Shaping a minibinder against immunity protein Imm1

The starting design is a 71-residue minibinder that lays three strands against its target, immunity protein Imm1. All structures and binding effects described here are computed, not measured.

Target sequence: MKATWAYDRGDHRDNHETDVTDPAVLEALLHEIHQAGEPVAVTIFSDTTDDPDELPPGLQIGLGHPTYAFAVHIADDGGYLNDPTVQKPGGDISFDLGGVPTEYGAENLRLRPVTAIQIAATFLKTGGKQPQLPAAENN

Starting design: MRKFEEVIEAFKKAIEKGIKPEAQPIAIYEGKTYVALEIDGKWYVVSKEEVEELLKEFPEDAKFAEEVLKQ

Predicted complex (target, then binder):
């Protein structure tokens, strides 16, 4: 799988991409991205697609905000993974998507950053199977 | 049946029910922009070109997607 993210730096876009194969390496990478404190959407694309002219399925997570994150399955019949135990923020939060500041709806930010990272590691571990909230033992 | 034909049919059914579809930018991949359409509670991931085609078929009902096309 390939992980991609980018920041708007004003005079250029700060683009990043890396191949990821080990869930533990991905967790460490995502933790570093989160610790930088710059809200950003990290997109993890599956290496497989049935149609070479279509977007491969993927997972996108929002990191860098101290309290709230998101996780969204990029596929037909996909959508956001919301933790019902997390109270939504008081308003929308901006994350950089491909170097474009993008507003994310508060209803879709019912997720802790650590949980988003766990979802991403599991997505890699399963080879890109439909992402699910982890069991409620480690949230 | 093509995936896009399924989107057109879902959009048409939602409009007949009075349900307003929504759109958001979702990915940039190989230099192309992709959009997530939420139609009657179901997600469809479509290309920018497919959104343009949807606007041709439903010019008033798909107007919501014009701002997404500008990104």
């Amino acid at each position: 799988m390939k992980a991609t993210w980018a920041y708007d730096r004003g005079d250029h876009r700060d683009n990043h991409e890396t191949d990821v194969t080990d869930p533990a390496v991905l967790e460490a990478l995502l933790h570093e991205i989160h610790q930088a404190g710059e809200p950003v959407a990290v997109t993890i694309f599956s290496d497989t697609t049935d149609d070479p002219d279509e977007l491969p399925p993927g997972l996108q997570i929002g990191l860098g905000h101290p309290t709230y994150a998101f996780a969204v399955h990029i596929a037909d019949d996909g959508g956001y993974l919301n933790d019902p135990t997390v109270q939504k923020p008081g308003g929308d939060i901006s994350f950089d998507l491909g170097g474009v500041p993008t507003e994310y709806g508060a209803e879709n930010l019912r997720l802790r950053p650590v949980t988003a990272i766990q979802i991403a590691a599991t997505f890699l571990k399963t080879g890109g199977k439909q992402p699910q909230l982890p069991a409620a033992e480690n949230n | 049946m093509r995936k896009f034909e399924e989107v057109i049919e879902a959009f048409k059914k939602a409009i007949e029910k009075g349900i307003k579809p929504e759109a958001q930018p979702i990915a940039i991949y190989e230099g192309k922009t992709y959009v997530a359409l939420e139609i009657d509670g179901k997600w469809y991931v479509v290309s920018k070109e497919e959104v343009e085609e949807l606007l041709k078929e439903f010019p008033e009902d798909a107007k919501f997607a014009e701002e997404v096309l500008k990104q």

At the centre, binder I26 and W43 share target V72. To one side, binder A27, Y29 and Y34 gather around target L55, while binder Q24 hydrogen bonds to target Y80.

The first step is W43F. The tryptophan lies against target V72 and D77 through Y80, with a backbone hydrogen bond to D77. With this mutation, the predicted association improves, and it is kept. Phenylalanine covers just target V72, G78 and G79, and binder K3 and K42 each lose a salt bridge. The smaller ring may fit this glycine-lined surface better, though the contacts alone do not explain the gain.

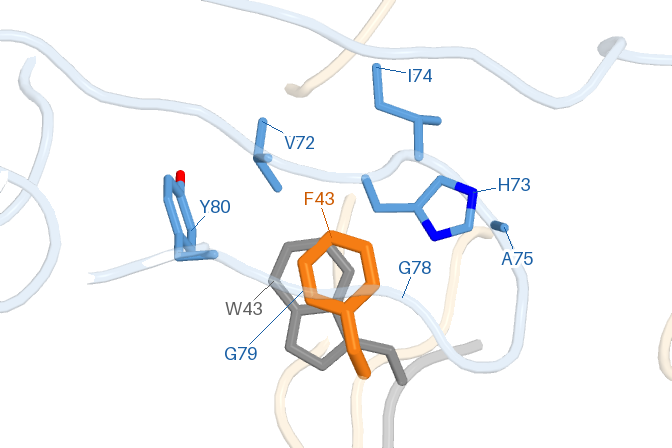
W43F beside target V72, G78 and G79, with the old side chain gray, the new one orange and target residues blue. Dashes in these pictures mark polar contacts in a single prediction; a bond that most other predictions lack is treated as absent in the text.

Next come I26L and Q71F. The isoleucine touches target V72 and I74, its backbone bonded to Q60, while the glutamine grazes target V100. The pair is predicted to make a tighter binder, and both carry forward. Leucine preserves the same contacts, and phenylalanine reaches target L97 and V100. Burying that nonpolar patch plausibly helps, but neither mutation is tested alone.

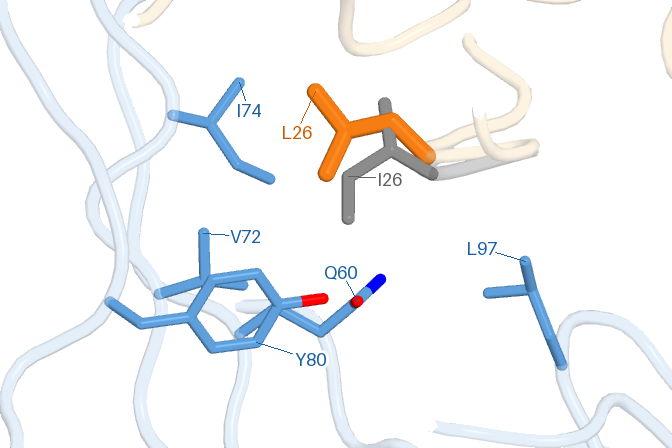
I26L among target Q60, V72 and I74.

Q24L replaces a glutamine that now rests on target Y104 and hydrogen bonds to Y80 and the E103 backbone. Predicted affinity falls sharply, so glutamine stays. Leucine only skims target Y80 and E103, suggesting that this site needs the amide's hydrogen bonds.

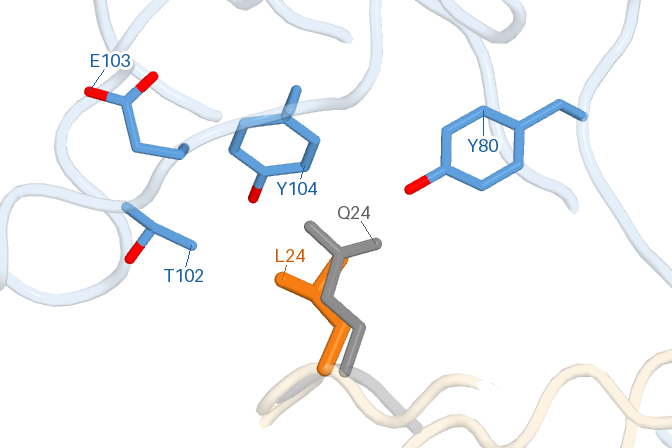
Q24L near target Y80, E103 and Y104.

R2L, K32I and F43H alter an arginine paired with target D76 and D77, a lysine paired with target D53, and the ring over target V72. The modelled association deteriorates greatly, and the set is dropped. Neither new aliphatic residue finds a lasting partner, and histidine keeps the target glycines but loses V72. Lost salt bridges and a more polar ring may both contribute.

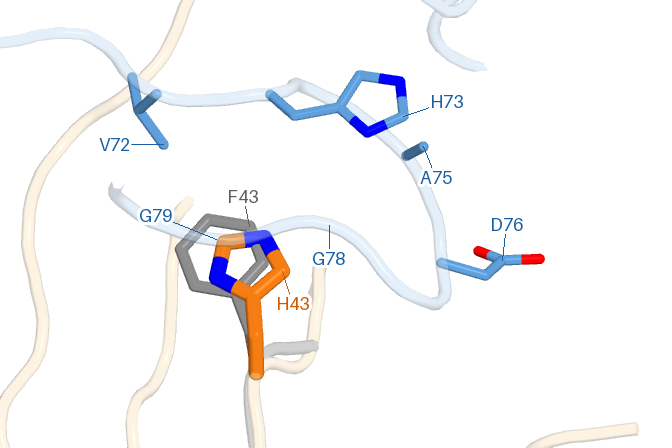
F43H beside target V72, G78 and G79.

R2I, Y34I and V45I change the same arginine, the tyrosine on target L55 and a valine on target A75. The result is expected to bind far more loosely than the best design so far and is discarded. It has no reliable modelled placement, so contacts cannot identify the cause.

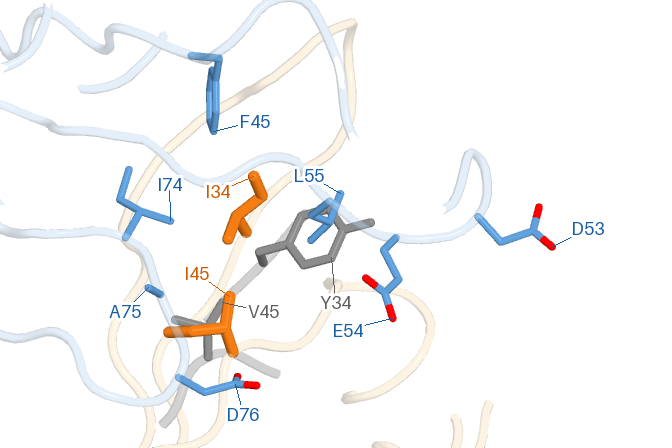
V45I and Y34I near target L55, I74 and A75.

The next step combines M1F, L26D and Y34R. The methionine and tyrosine both touch target L55, and the leucine meets target V72 and I74. Computed affinity drops steeply, and none is retained. The binding geometry is again uncertain, although burying aspartate among nonpolar side chains is a plausible cost.

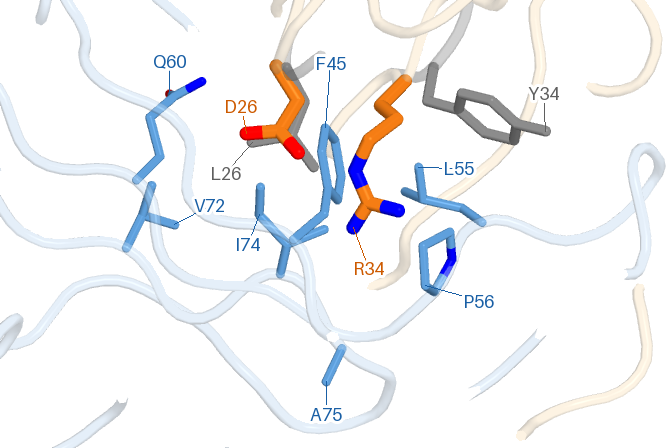
Y34R and L26D, laid onto the earlier design's pose, near target L55, V72 and I74.

L26K changes only that leucine on target V72 and I74. The predicted association weakens greatly, so leucine remains. Lysine keeps the backbone bond to target Q60 but loses both nonpolar contacts, and binder Q24 loses its hydrogen bonds. A charge seems poorly tolerated at this central position.

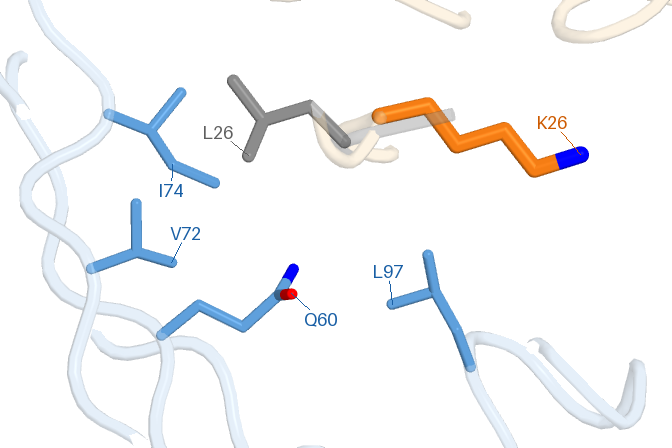
L26K among target Q60, V72 and I74.

F43P removes the ring covering target V72, G78 and G79. This is predicted to make a much looser binder and is set aside. Proline merely brushes target D77 and G78. It probably leaves the surface uncovered and, lacking a backbone NH, may also disturb the strand.

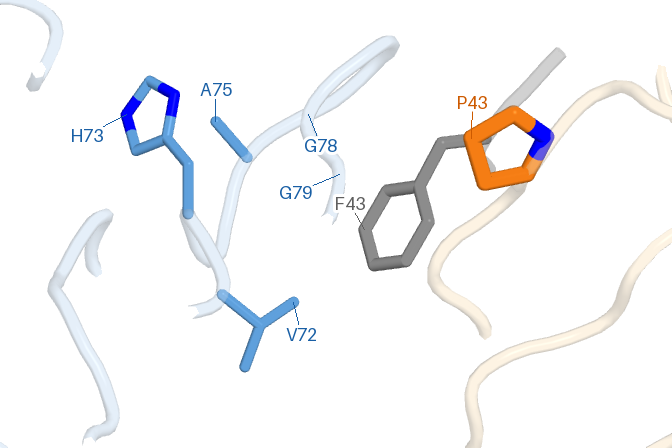
F43P beside target V72, G78 and G79.

M1S, E22K and K32R replace a methionine on target L55, a glutamate close to target E107, and the lysine paired with target D53. Predicted affinity improves, making this the best design so far. Serine lightly touches target E54 and D76, arginine bonds to the target D53 backbone, and the new lysine forms a salt bridge with target E107. Turning repulsion into attraction is a reasonable explanation, though the three effects are not separated.

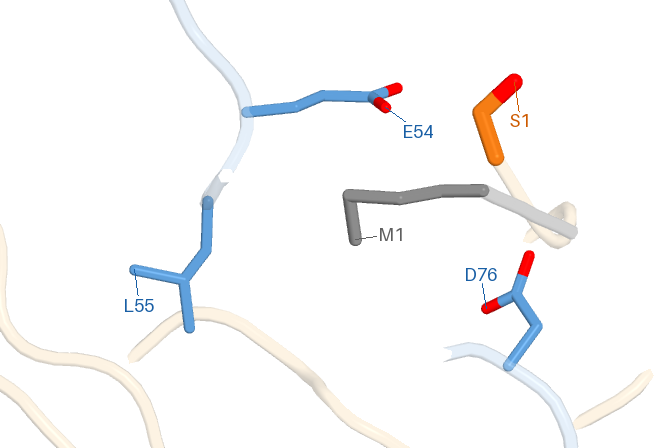
M1S near target E54, L55 and D76.

A36S, E38T and E67K all affect residues without a persistent target contact. With them, the modelled association strengthens, and all are kept. Serine and threonine still have no steady partner, while the lysine, on the third helix, hydrogen bonds to the target E103 backbone. That bond may extend the interface, but indirect effects of the other two remain possible.

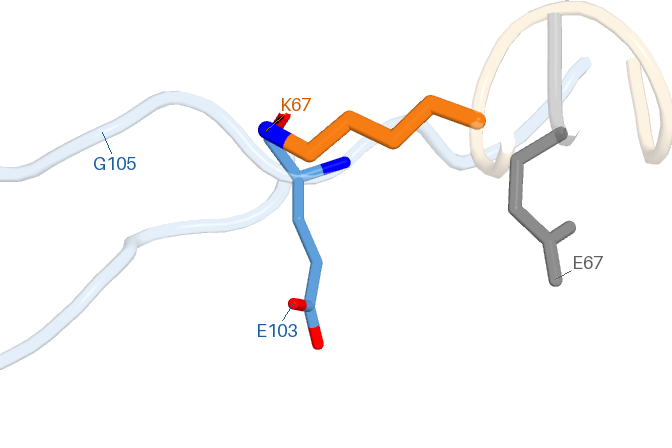
E67K near target E103 and G105.

Y34I replaces a tyrosine that now lies along target E54 and L55. The variant is expected to bind much more loosely, and tyrosine stays. Isoleucine touches only target L55, which loses its contacts with binder A27 and V45. A short, branched side chain seems to unsettle this cluster.

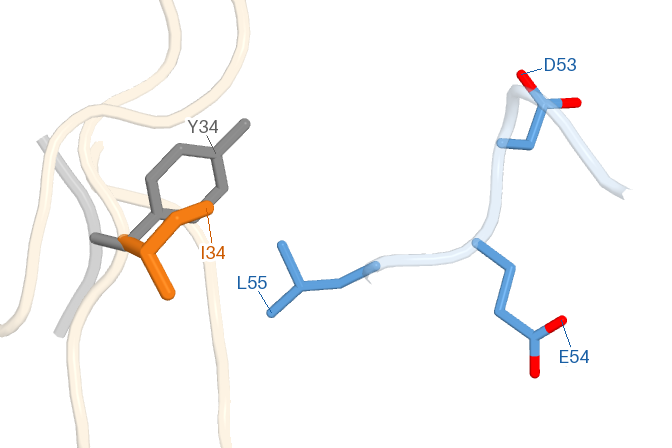
Y34I beside target D53, E54 and L55.

L26V and F71H change the leucine, now against target L55 and I74, and the terminal ring on target L97 and V100. Computed affinity worsens greatly, and the pair is dropped. Valine loses target L55, while histidine loses target L97 and hydrogen bonds to T102. The new bond apparently cannot repay the reduced nonpolar contact.

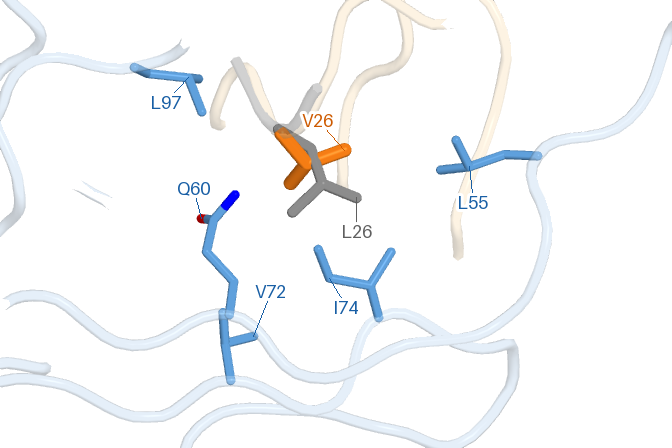
L26V among target L55, Q60 and I74.

Q24K, V35I and F71L involve the glutamine on target E103 and Y104, a valine with no stable target contact, and the same terminal ring. The predicted association deteriorates severely, so none carries forward. Lysine only grazes its site, neither isoleucine nor leucine engages the target, and binder K22 loses its salt bridge. Weakening two anchors together probably accounts for the loss.

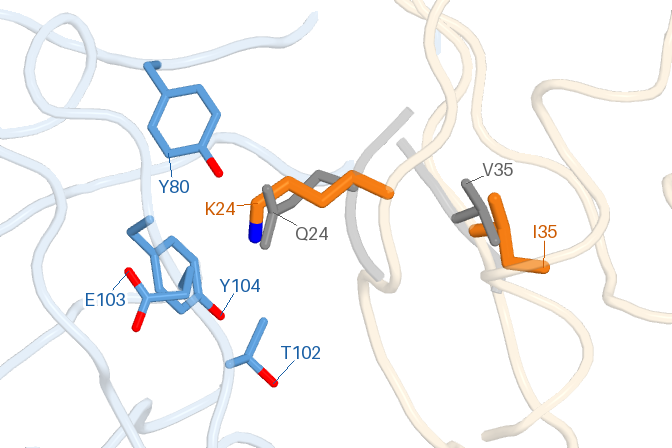
Q24K and V35I, with target Y80, E103 and Y104.

K3E, L26I and F71R alter a lysine now without a steady partner, the leucine on target L55 and I74, and the ring on target L97 and V100. They are predicted to loosen binding and are not adopted. Glutamate finds no partner, isoleucine trades target L55 for V72, and arginine keeps target V100 but trades L97 for T102. Uncovering target L97 may matter, though its share is unknown.

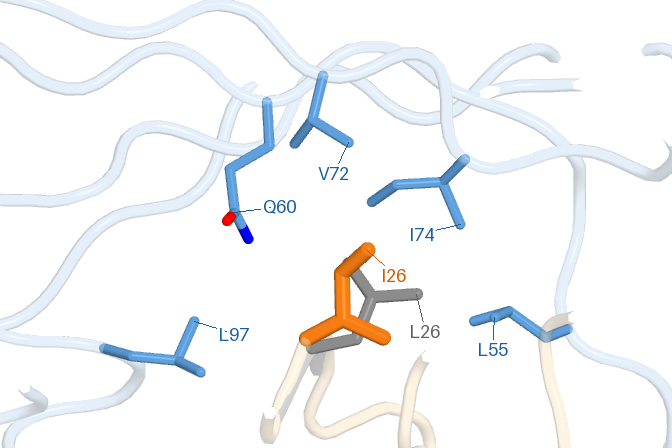
L26I among target L55, V72 and I74.

F43R returns to the ring on target V72, G78 and G79. Modelled affinity declines sharply, and phenylalanine is retained. Arginine makes a backbone bond to target D77 and leans on Y80, while binder K22 and Q24 lose contacts. A flexible, charged chain appears a poor substitute for a flat nonpolar face.

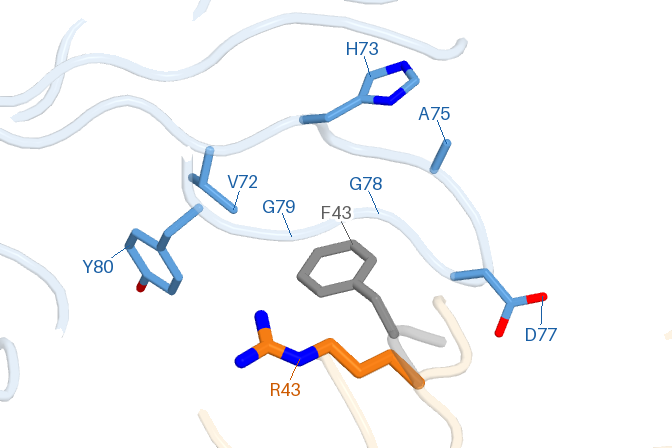
F43R near target V72, D77 and Y80.

Y34D, K67R and F71P replace the tyrosine on target E54 and L55, the lysine bonded to target E103, and the ring on target L97 and V100. The computed association weakens greatly, and the set is rejected. Aspartate keeps only target L55, and arginine and proline scarcely reach their sites. Besides these losses, aspartate may be repelled by target D53 and E54.

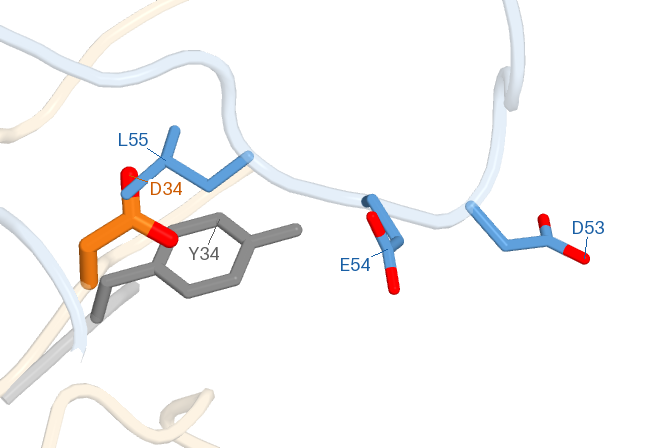
Y34D beside target D53, E54 and L55.

A27F and Y29N change an alanine on target L55 and a tyrosine spanning target F45, L55 and P56. The pair is expected to give a far looser binder and is discarded. Phenylalanine reaches target F45, L55 and I74, but asparagine makes no lasting contact. The new ring may crowd the interface or simply fail to replace the old one.

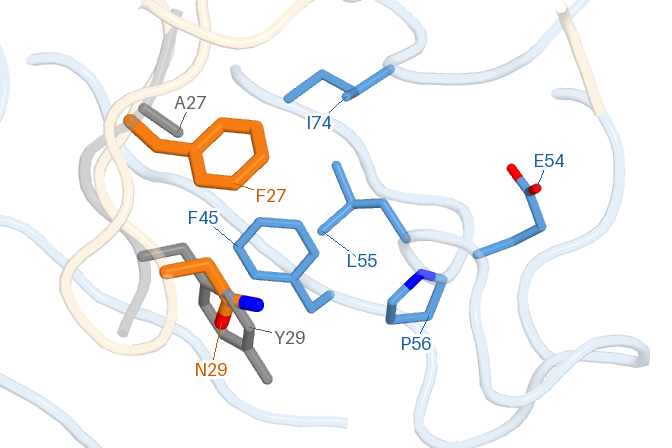
A27F and Y29N near target F45, L55 and P56.

Y34R alone replaces the tyrosine along target E54 and L55. Predicted affinity worsens, so tyrosine stays. Arginine touches target L55 and bonds to the D53 backbone, but binder A27 and V45 lose contact with target L55. As with isoleucine, the cluster seems less well seated without the ring.

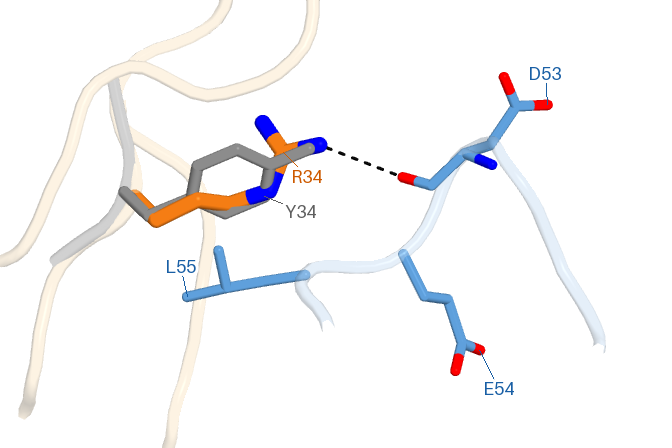
Y34R beside target D53, E54 and L55.

The best design overall carries M1S, E22K, I26L, K32R, A36S, E38T, W43F, E67K and Q71F. It is predicted to bind far better than the starting design, with a confidently modelled interface.

Final design: SRKFEEVIEAFKKAIEKGIKPKAQPLAIYEGRTYVSLTIDGKFYVVSKEEVEELLKEFPEDAKFAEKVLKF

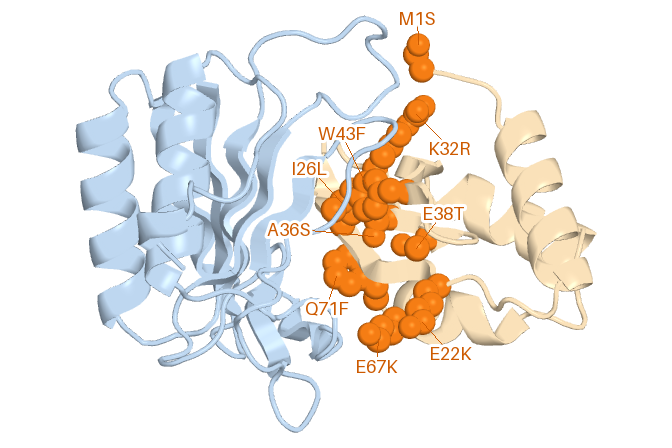
The final complex, with the target pale blue, the binder pale orange and side chains that differ from the start as orange spheres.

Against Imm1, the predictions favor a nonpolar centre with well-placed polar contacts around it. Binder position 43 suits phenylalanine over target V72, G78 and G79, and position 26 suits leucine against target L55 and I74, its backbone bonded to Q60. Tyrosines at binder positions 29 and 34, with alanine at 27, enclose target L55, while phenylalanine at 71 covers target L97 and V100. Among the binder's polar residues, glutamine at 24 and lysine at 67 bond to the target E103 backbone, and lysine at 22 pairs with target E107.

The evidence is firmest at binder positions 24, 26, 34 and 43, where mutations are tested singly; the other preferences rest on combined changes. The predictions argue against a charged side chain at 26, 34 or 43, proline at 43, losing the amide at 24, and giving up the aromatic contacts, even for a new hydrogen bond.